# Side-chain substitutions in a minibinder against an Rv0428c-like SH3 domain protein

The target is histone acetyltransferase Rv0428c-like SH3 domain-containing protein.

Target sequence: MPPRQFLLTAEPGIRVVVRYRIDDGLTDALGYLLDTSDNSCTVRTRTSDVEIPLAMVIAAKEVPPPPPRRQSVRHAGGSLPPA

Starting binder sequence: NELGEEGNEGLEENKQLVVAAFSRAIYRFTKRNPSAFSDSPDGERAFAKYALYVELREDVKAAKSNKELRAVALDASAQLAKAGMTVDLSILNQ

The predicted pose of the binder on its target:
């Protein structure tokens, strides 16, 4: 499916990755699709909300739920081995 | 000062170097796997790998200390390896 058509027809709130053109080449936004208008979409990434002009999008797809994570702060698990 | 602030000197610079390493891995992966964005079965497998790279780069961006940055980056590298993928983290060995 063309990425513009996908973003225009996708249900808001699904998790997506969008690859798009910027002045210095290509970049990616991965997160929740908040909305899509005729000219842009907004993706809520982990660190920011990114507004992407649809004309700059070269690829877009739904992504699976995020994988399980190790805690990057303190030891968050119990003390139970086996490691 | 507060725990971790003195150990965070150069955090933004260090973080950008690690992010760049992931960005280079993503660039090379997508050049070698252009089907990642196609609607084919091979594309779906490649796409999952691409999405993992991008997800882990987001984890790097969220690190709040140099210690956390190192731990997150090394954990991300281990997750990639389980998927048969790599990222060049040689900057962490300097």

All structures and outcomes described here are computed predictions, untested by experiment.

## Helix 2 and the helix 1 contact with target Arg19

With aspartate in place of Leu56, on binder helix 2, the first mutant ranks far lower than the starting design, which remains the baseline. Leu56 has no stable contact with the target, yet the mutant cannot be placed on the target reliably. A charge here may disturb the binder's own packing.

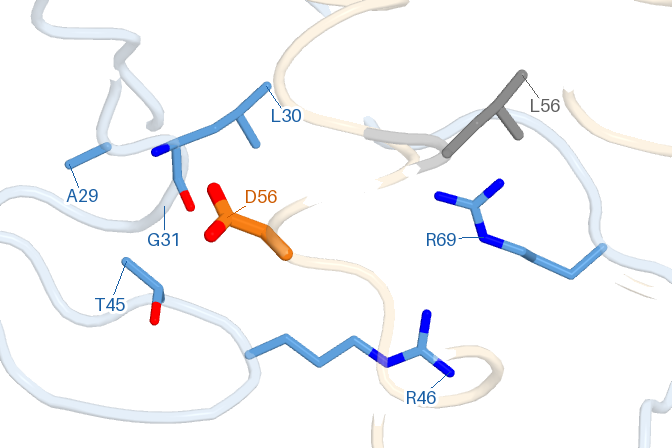
Aspartate (orange) in place of binder Leu56 (gray), overlaid on the baseline pose, with target residues including Leu30, Arg46 and Arg69 in blue. In every panel, a dashed line is a polar contact in that particular model; the text goes by what most predictions agree on, which may be fewer bonds.

Glycine in place of Thr30, on helix 1, lowers predicted affinity. The threonine rests against target Arg19 and hydrogen-bonds to it, whereas glycine has no side chain to do either. Binder Glu55 also loses its packing against target Leu30 and Pro66.

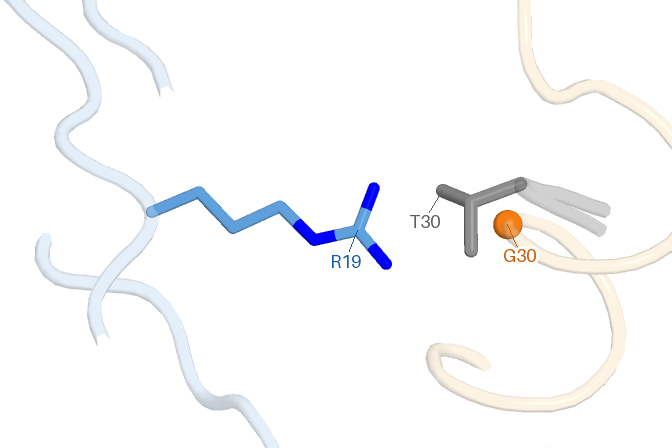
Glycine in place of binder Thr30, with target Arg19.

The mutant with isoleucine in place of Ala51, on helix 2, is predicted to bind better and becomes the baseline. Alanine only grazes target Leu30 and Val63, while isoleucine packs against Val17 and Val63. The larger nonpolar side chain probably fills this hydrophobic patch more fully, although binder Glu55 loses contact with target Pro66.

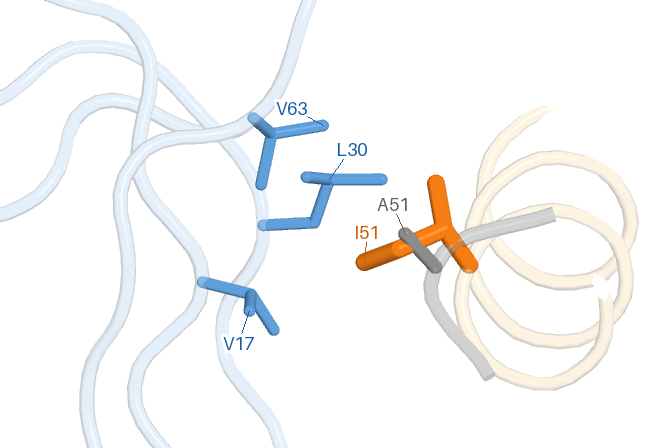
Isoleucine in place of binder Ala51, with target Val17, Leu30 and Val63.

Alanine in place of Val54, a turn further along, ranks lower than this new baseline. Valine lies against target Asp28 and Leu30, but alanine keeps only marginal contact with Leu30. Its lone methyl group likely leaves a gap over the target's strands.

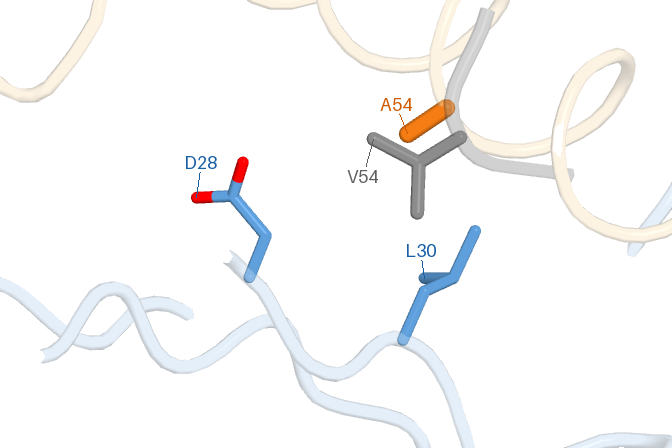
Alanine in place of binder Val54, with target Asp28 and Leu30.

With tyrosine in place of Ala62, also on helix 2, predicted affinity is lower. Alanine skims the target loop residues Arg46 and Thr47, and tyrosine settles against Thr47. The added contact does not explain the decline.

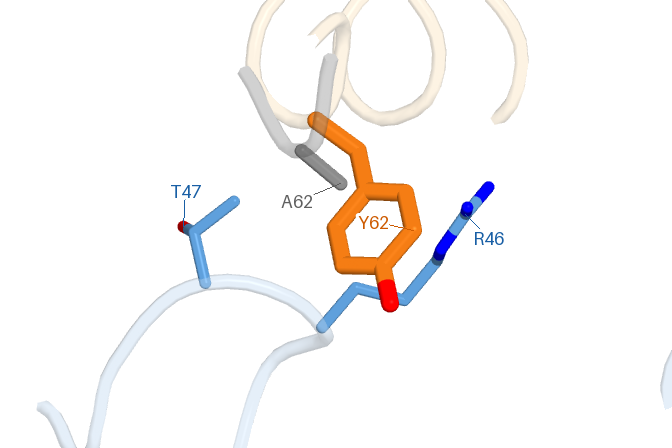
Tyrosine in place of binder Ala62, with target Arg46 and Thr47.

Valine in place of Leu56 leaves the ranking about the same and is not carried forward. Neither side chain engages the target consistently. Set beside the aspartate mutant, this suggests that nonpolar character matters more here than exact size.

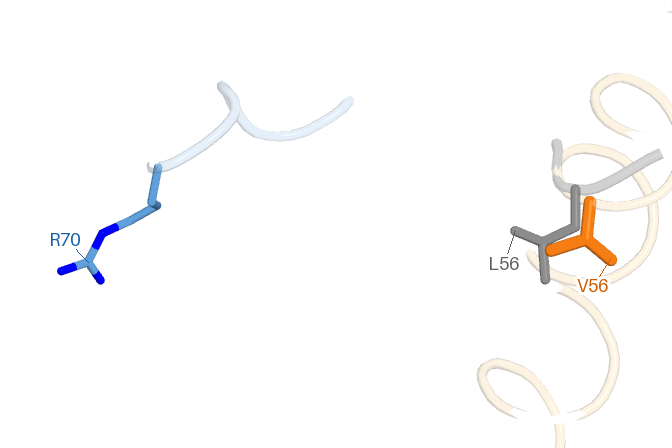
Valine in place of binder Leu56, with target Arg70.

## The binder loop and the surface around target Lys61

Asparagine in place of Phe37, in the binder loop, is predicted to bind worse. The phenyl ring covers target Val17, Ala59 and Lys61, whereas asparagine makes no lasting contact. A short polar amide seems a poor match for these nonpolar side chains and the hydrocarbon stem of the lysine.

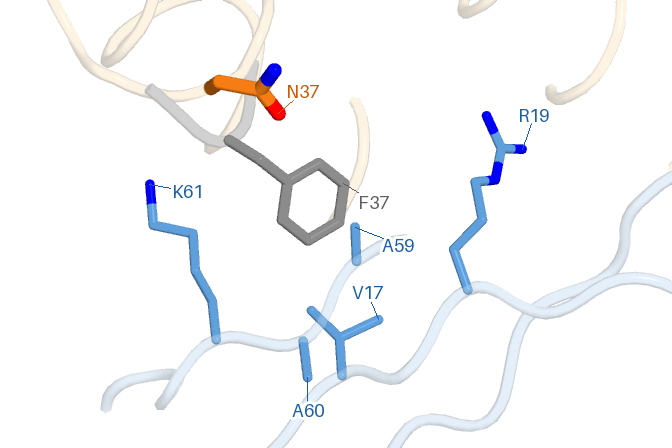
Asparagine in place of binder Phe37, with target residues including Val17, Ala59 and Lys61.

For tryptophan in place of Phe47, on helix 2, predicted affinity is far lower. Both rings pack against target Val17, Lys61 and Val63, so the contacts alone do not account for the drop. The bulkier indole may fit only at the cost of strain.

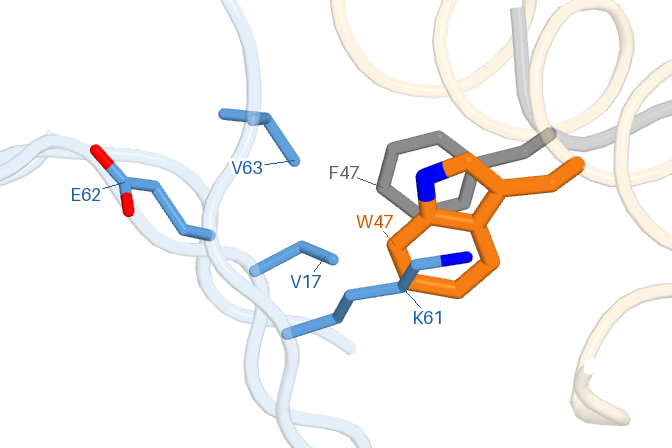
Tryptophan in place of binder Phe47, with target Val17, Lys61, Glu62 and Val63.

A mutant carrying tryptophan in place of Asp39, in the loop, ranks lower. The aspartate brushes target Lys61, and tryptophan finds no steady partner. Removing a negative charge near that lysine plausibly gives up some electrostatic attraction.

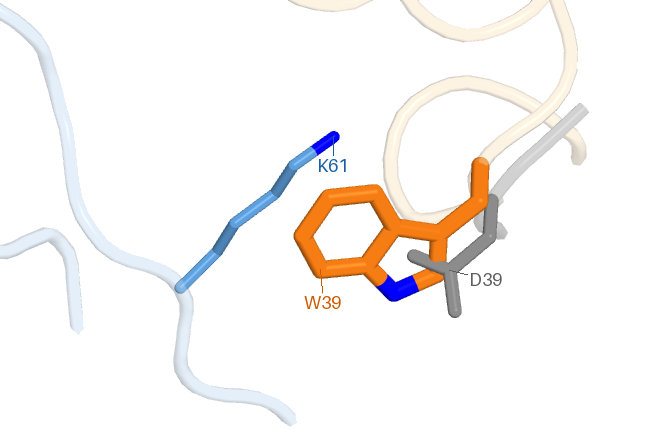
Tryptophan in place of binder Asp39, with target Lys61.

## Helix 2 near target Asp28 and the Arg46 loop

Glutamate in place of Leu56 is predicted to bind far worse. As with aspartate, no reliable arrangement of the complex emerges, although the leucine has no regular target contact to lose. Both acids are costly and valine is tolerated, which points to a hydrophobic role in supporting the binder's fold.

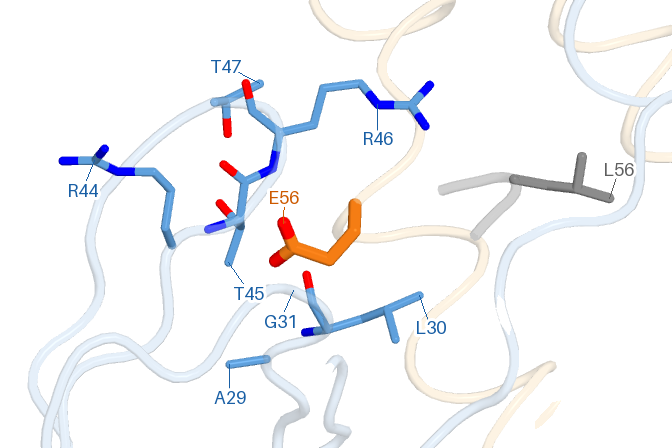
Glutamate in place of binder Leu56, overlaid on the baseline pose, with target residues including Leu30, Arg44 and Arg46.

With aspartate in place of Glu58, the mutant ranks far higher and becomes the baseline, retaining Ile51. Glutamate makes only glancing contact with target Thr45, Arg46 and Thr47, as aspartate does with Leu30, Arg46 and Thr47. The clearer changes lie elsewhere. Binder Tyr27 now packs against target Leu26, and binder Arg57 exchanges its salt bridge with target Asp28 for hydrogen bonds to Thr27 and the Asp28 backbone. Shortening the side chain while keeping its charge may let the binder seat more favorably along this strand.

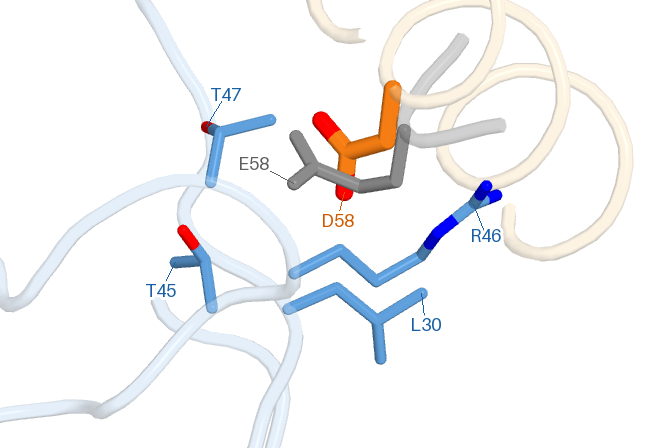
Aspartate in place of binder Glu58, with target Leu30, Thr45, Arg46 and Thr47.

Arginine in place of the binder's Lys61 gives a far lower predicted affinity. Either residue only just reaches target Thr47. However, binder Tyr27 leaves target Leu26, and binder Arg57 loses its hydrogen bond to target Thr27 and returns to the Asp28 salt bridge. The broader guanidinium group appears to undo much of the arrangement that came with Asp58.

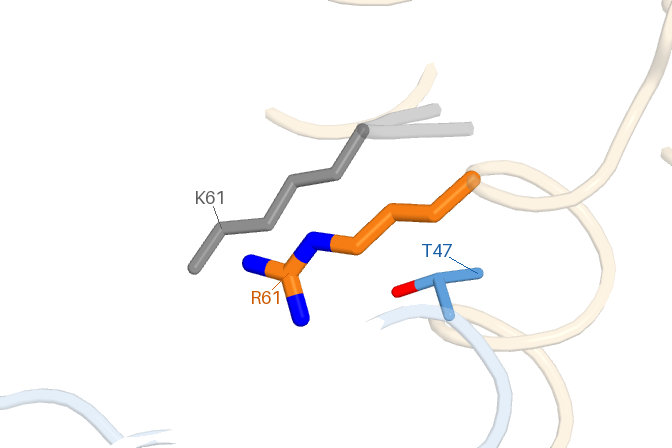
Arginine in place of binder Lys61, with target Thr47.

Proline in place of Arg57 ranks far lower. The arginine hydrogen-bonds to target Thr27 and the backbone of Asp28, while the mutant has no dependable modelled position on the target. Proline cannot donate these bonds and probably distorts helix 2 as well.

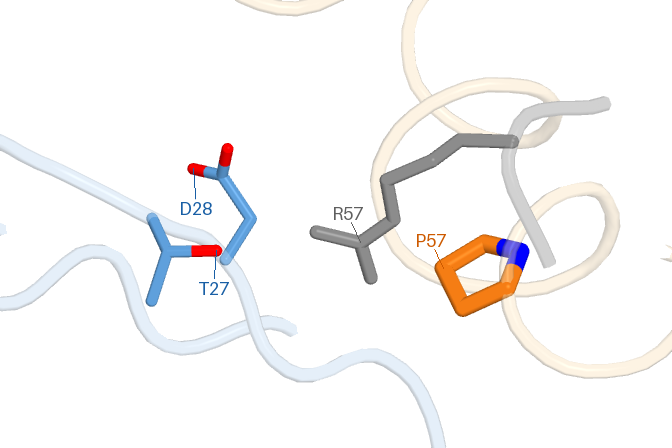
Proline in place of binder Arg57, overlaid on the baseline pose, with target Thr27 and Asp28.

## The target strand bearing Val17 and Arg19

Glycine in place of Thr30, now on the baseline containing Ile51 and Asp58, is again predicted to bind worse. The hydrogen bond to target Arg19 gives way to a faint contact, and binder Tyr27 no longer rests on target Leu26. Both glycine mutants suggest that a side chain is useful here, for reaching Arg19 or for stabilizing helix 1.

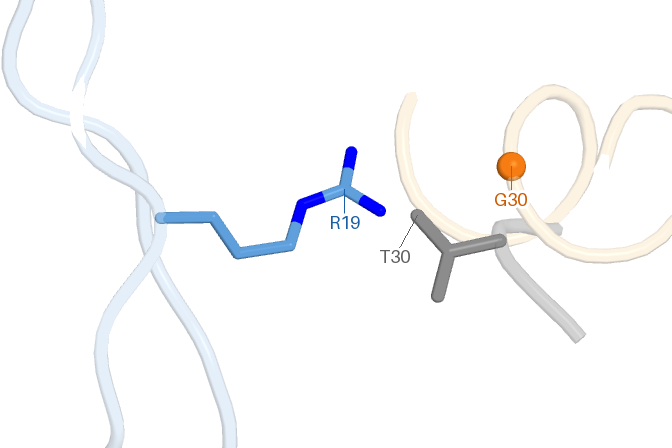
Glycine in place of binder Thr30, shown with target Arg19.

With isoleucine in place of Tyr50, on helix 2, predicted affinity is lower. Tyrosine packs against target Val17 and Asp28 and hydrogen-bonds to the latter. Isoleucine merely grazes target Arg19, and the contact between binder Tyr27 and target Leu26 disappears. A ring tipped with a hydroxyl seems well suited to this partly nonpolar, partly charged surface.

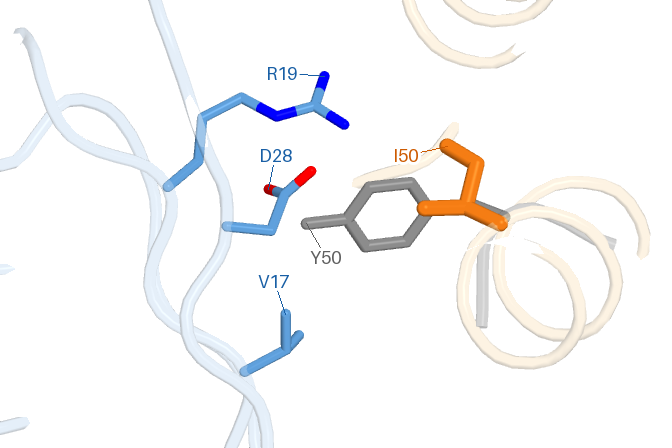
Isoleucine in place of binder Tyr50, with target Val17, Arg19 and Asp28.

Asparagine in place of Phe47 ranks about level with the baseline and is not retained. It keeps the contact with target Lys61 but loses Val17 and Val63, while binder Tyr27 parts from target Leu26. These losses carry no evident cost. The position may tolerate a smaller residue more readily than a larger one, though tryptophan is compared with an earlier baseline.

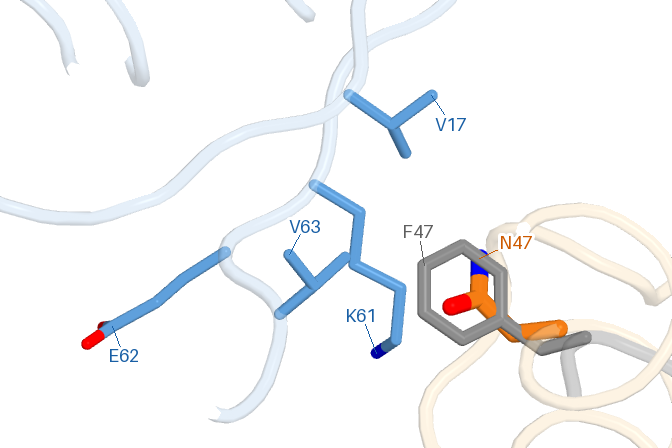
Asparagine in place of binder Phe47, with target Val17, Lys61, Glu62 and Val63.

For leucine in place of Thr30, predicted affinity is higher, and the substitution joins the baseline. Packing against target Arg19 replaces the hydrogen bond to it. Arginine offers a hydrocarbon stem as well as a charged tip, and leucine favors helices more than threonine or glycine does. Either property could contribute.

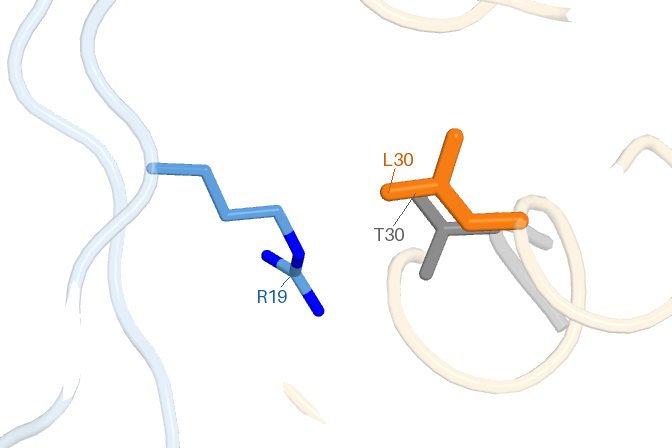
Leucine in place of binder Thr30, with target Arg19.

## The binder loop along target Ala59 to Lys61

Tyrosine in place of Phe37 is predicted to bind about equally well, so phenylalanine stays. Both rings lie against target Ala59, Ala60 and Lys61. The mutant adds contact with Val17 and a backbone hydrogen bond to Lys61 without clear benefit. Given the asparagine result, the shared ring is probably what matters.

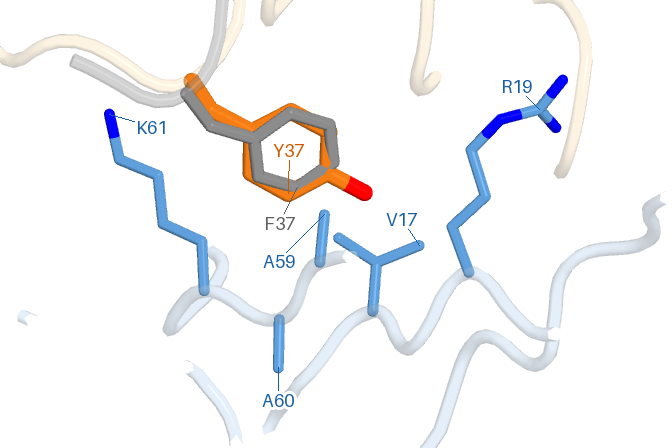
Tyrosine in place of binder Phe37, with target Val17, Arg19, Ala59, Ala60 and Lys61.

With glutamine in place of Ser38, the ranking is essentially unchanged and the baseline stands. Serine makes a backbone hydrogen bond to target Lys61, which glutamine scarcely contacts. That bond appears to be dispensable.

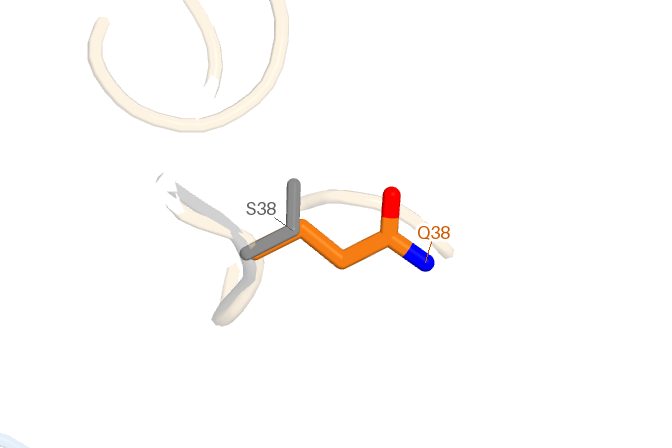
Glutamine in place of binder Ser38, with no target residue near enough to be drawn.

## The interface as a whole

The best design combines isoleucine in place of Ala51, aspartate in place of Glu58 and leucine in place of Thr30. It ranks far higher than the starting design, and its interface is predicted with confidence.

Final binder sequence: NELGEEGNEGLEENKQLVVAAFSRAIYRFLKRNPSAFSDSPDGERAFAKYILYVELRDDVKAAKSNKELRAVALDASAQLAKAGMTVDLSILNQ

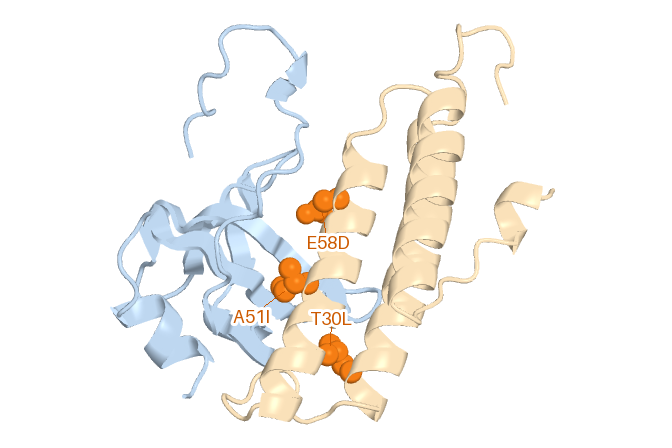
The final complex, with the target in pale blue, the binder in pale orange and binder side chains Leu30, Ile51 and Asp58 as orange spheres.

The predictions favor a binder that covers the target's strands with well-fitted nonpolar side chains. On helix 2, branched aliphatic residues are preferred to alanine: Ile51 lies over target Val17, Leu30 and Val63, and Val54 over target Asp28 and Leu30. An aromatic ring at binder position 37 suits the target stretch from Ala59 to Lys61, and leucine at position 30 suits target Arg19.

Around this packing, the favored polar groups are binder Tyr50, bonded to target Asp28, and binder Arg57, bonded to target Thr27 and the Asp28 backbone. A short acid is preferred at binder position 58, and lysine over arginine at 61. Binder Asp39, Glu55 and Asp59 form modelled salt bridges with target Lys61, Arg15 and Arg46, respectively, although no mutant tests Glu55 or Asp59.

The predictions weigh most heavily against an acid at binder position 56, proline at 57, tryptophan at 47 and arginine at 61. They also disfavor glycine at 30, loss of the ring at 37 or 50, tryptophan at 39 and tyrosine at 62. Added bulk or contact is therefore no guarantee of higher predicted affinity, and size and charge matter even at positions that hardly meet the target.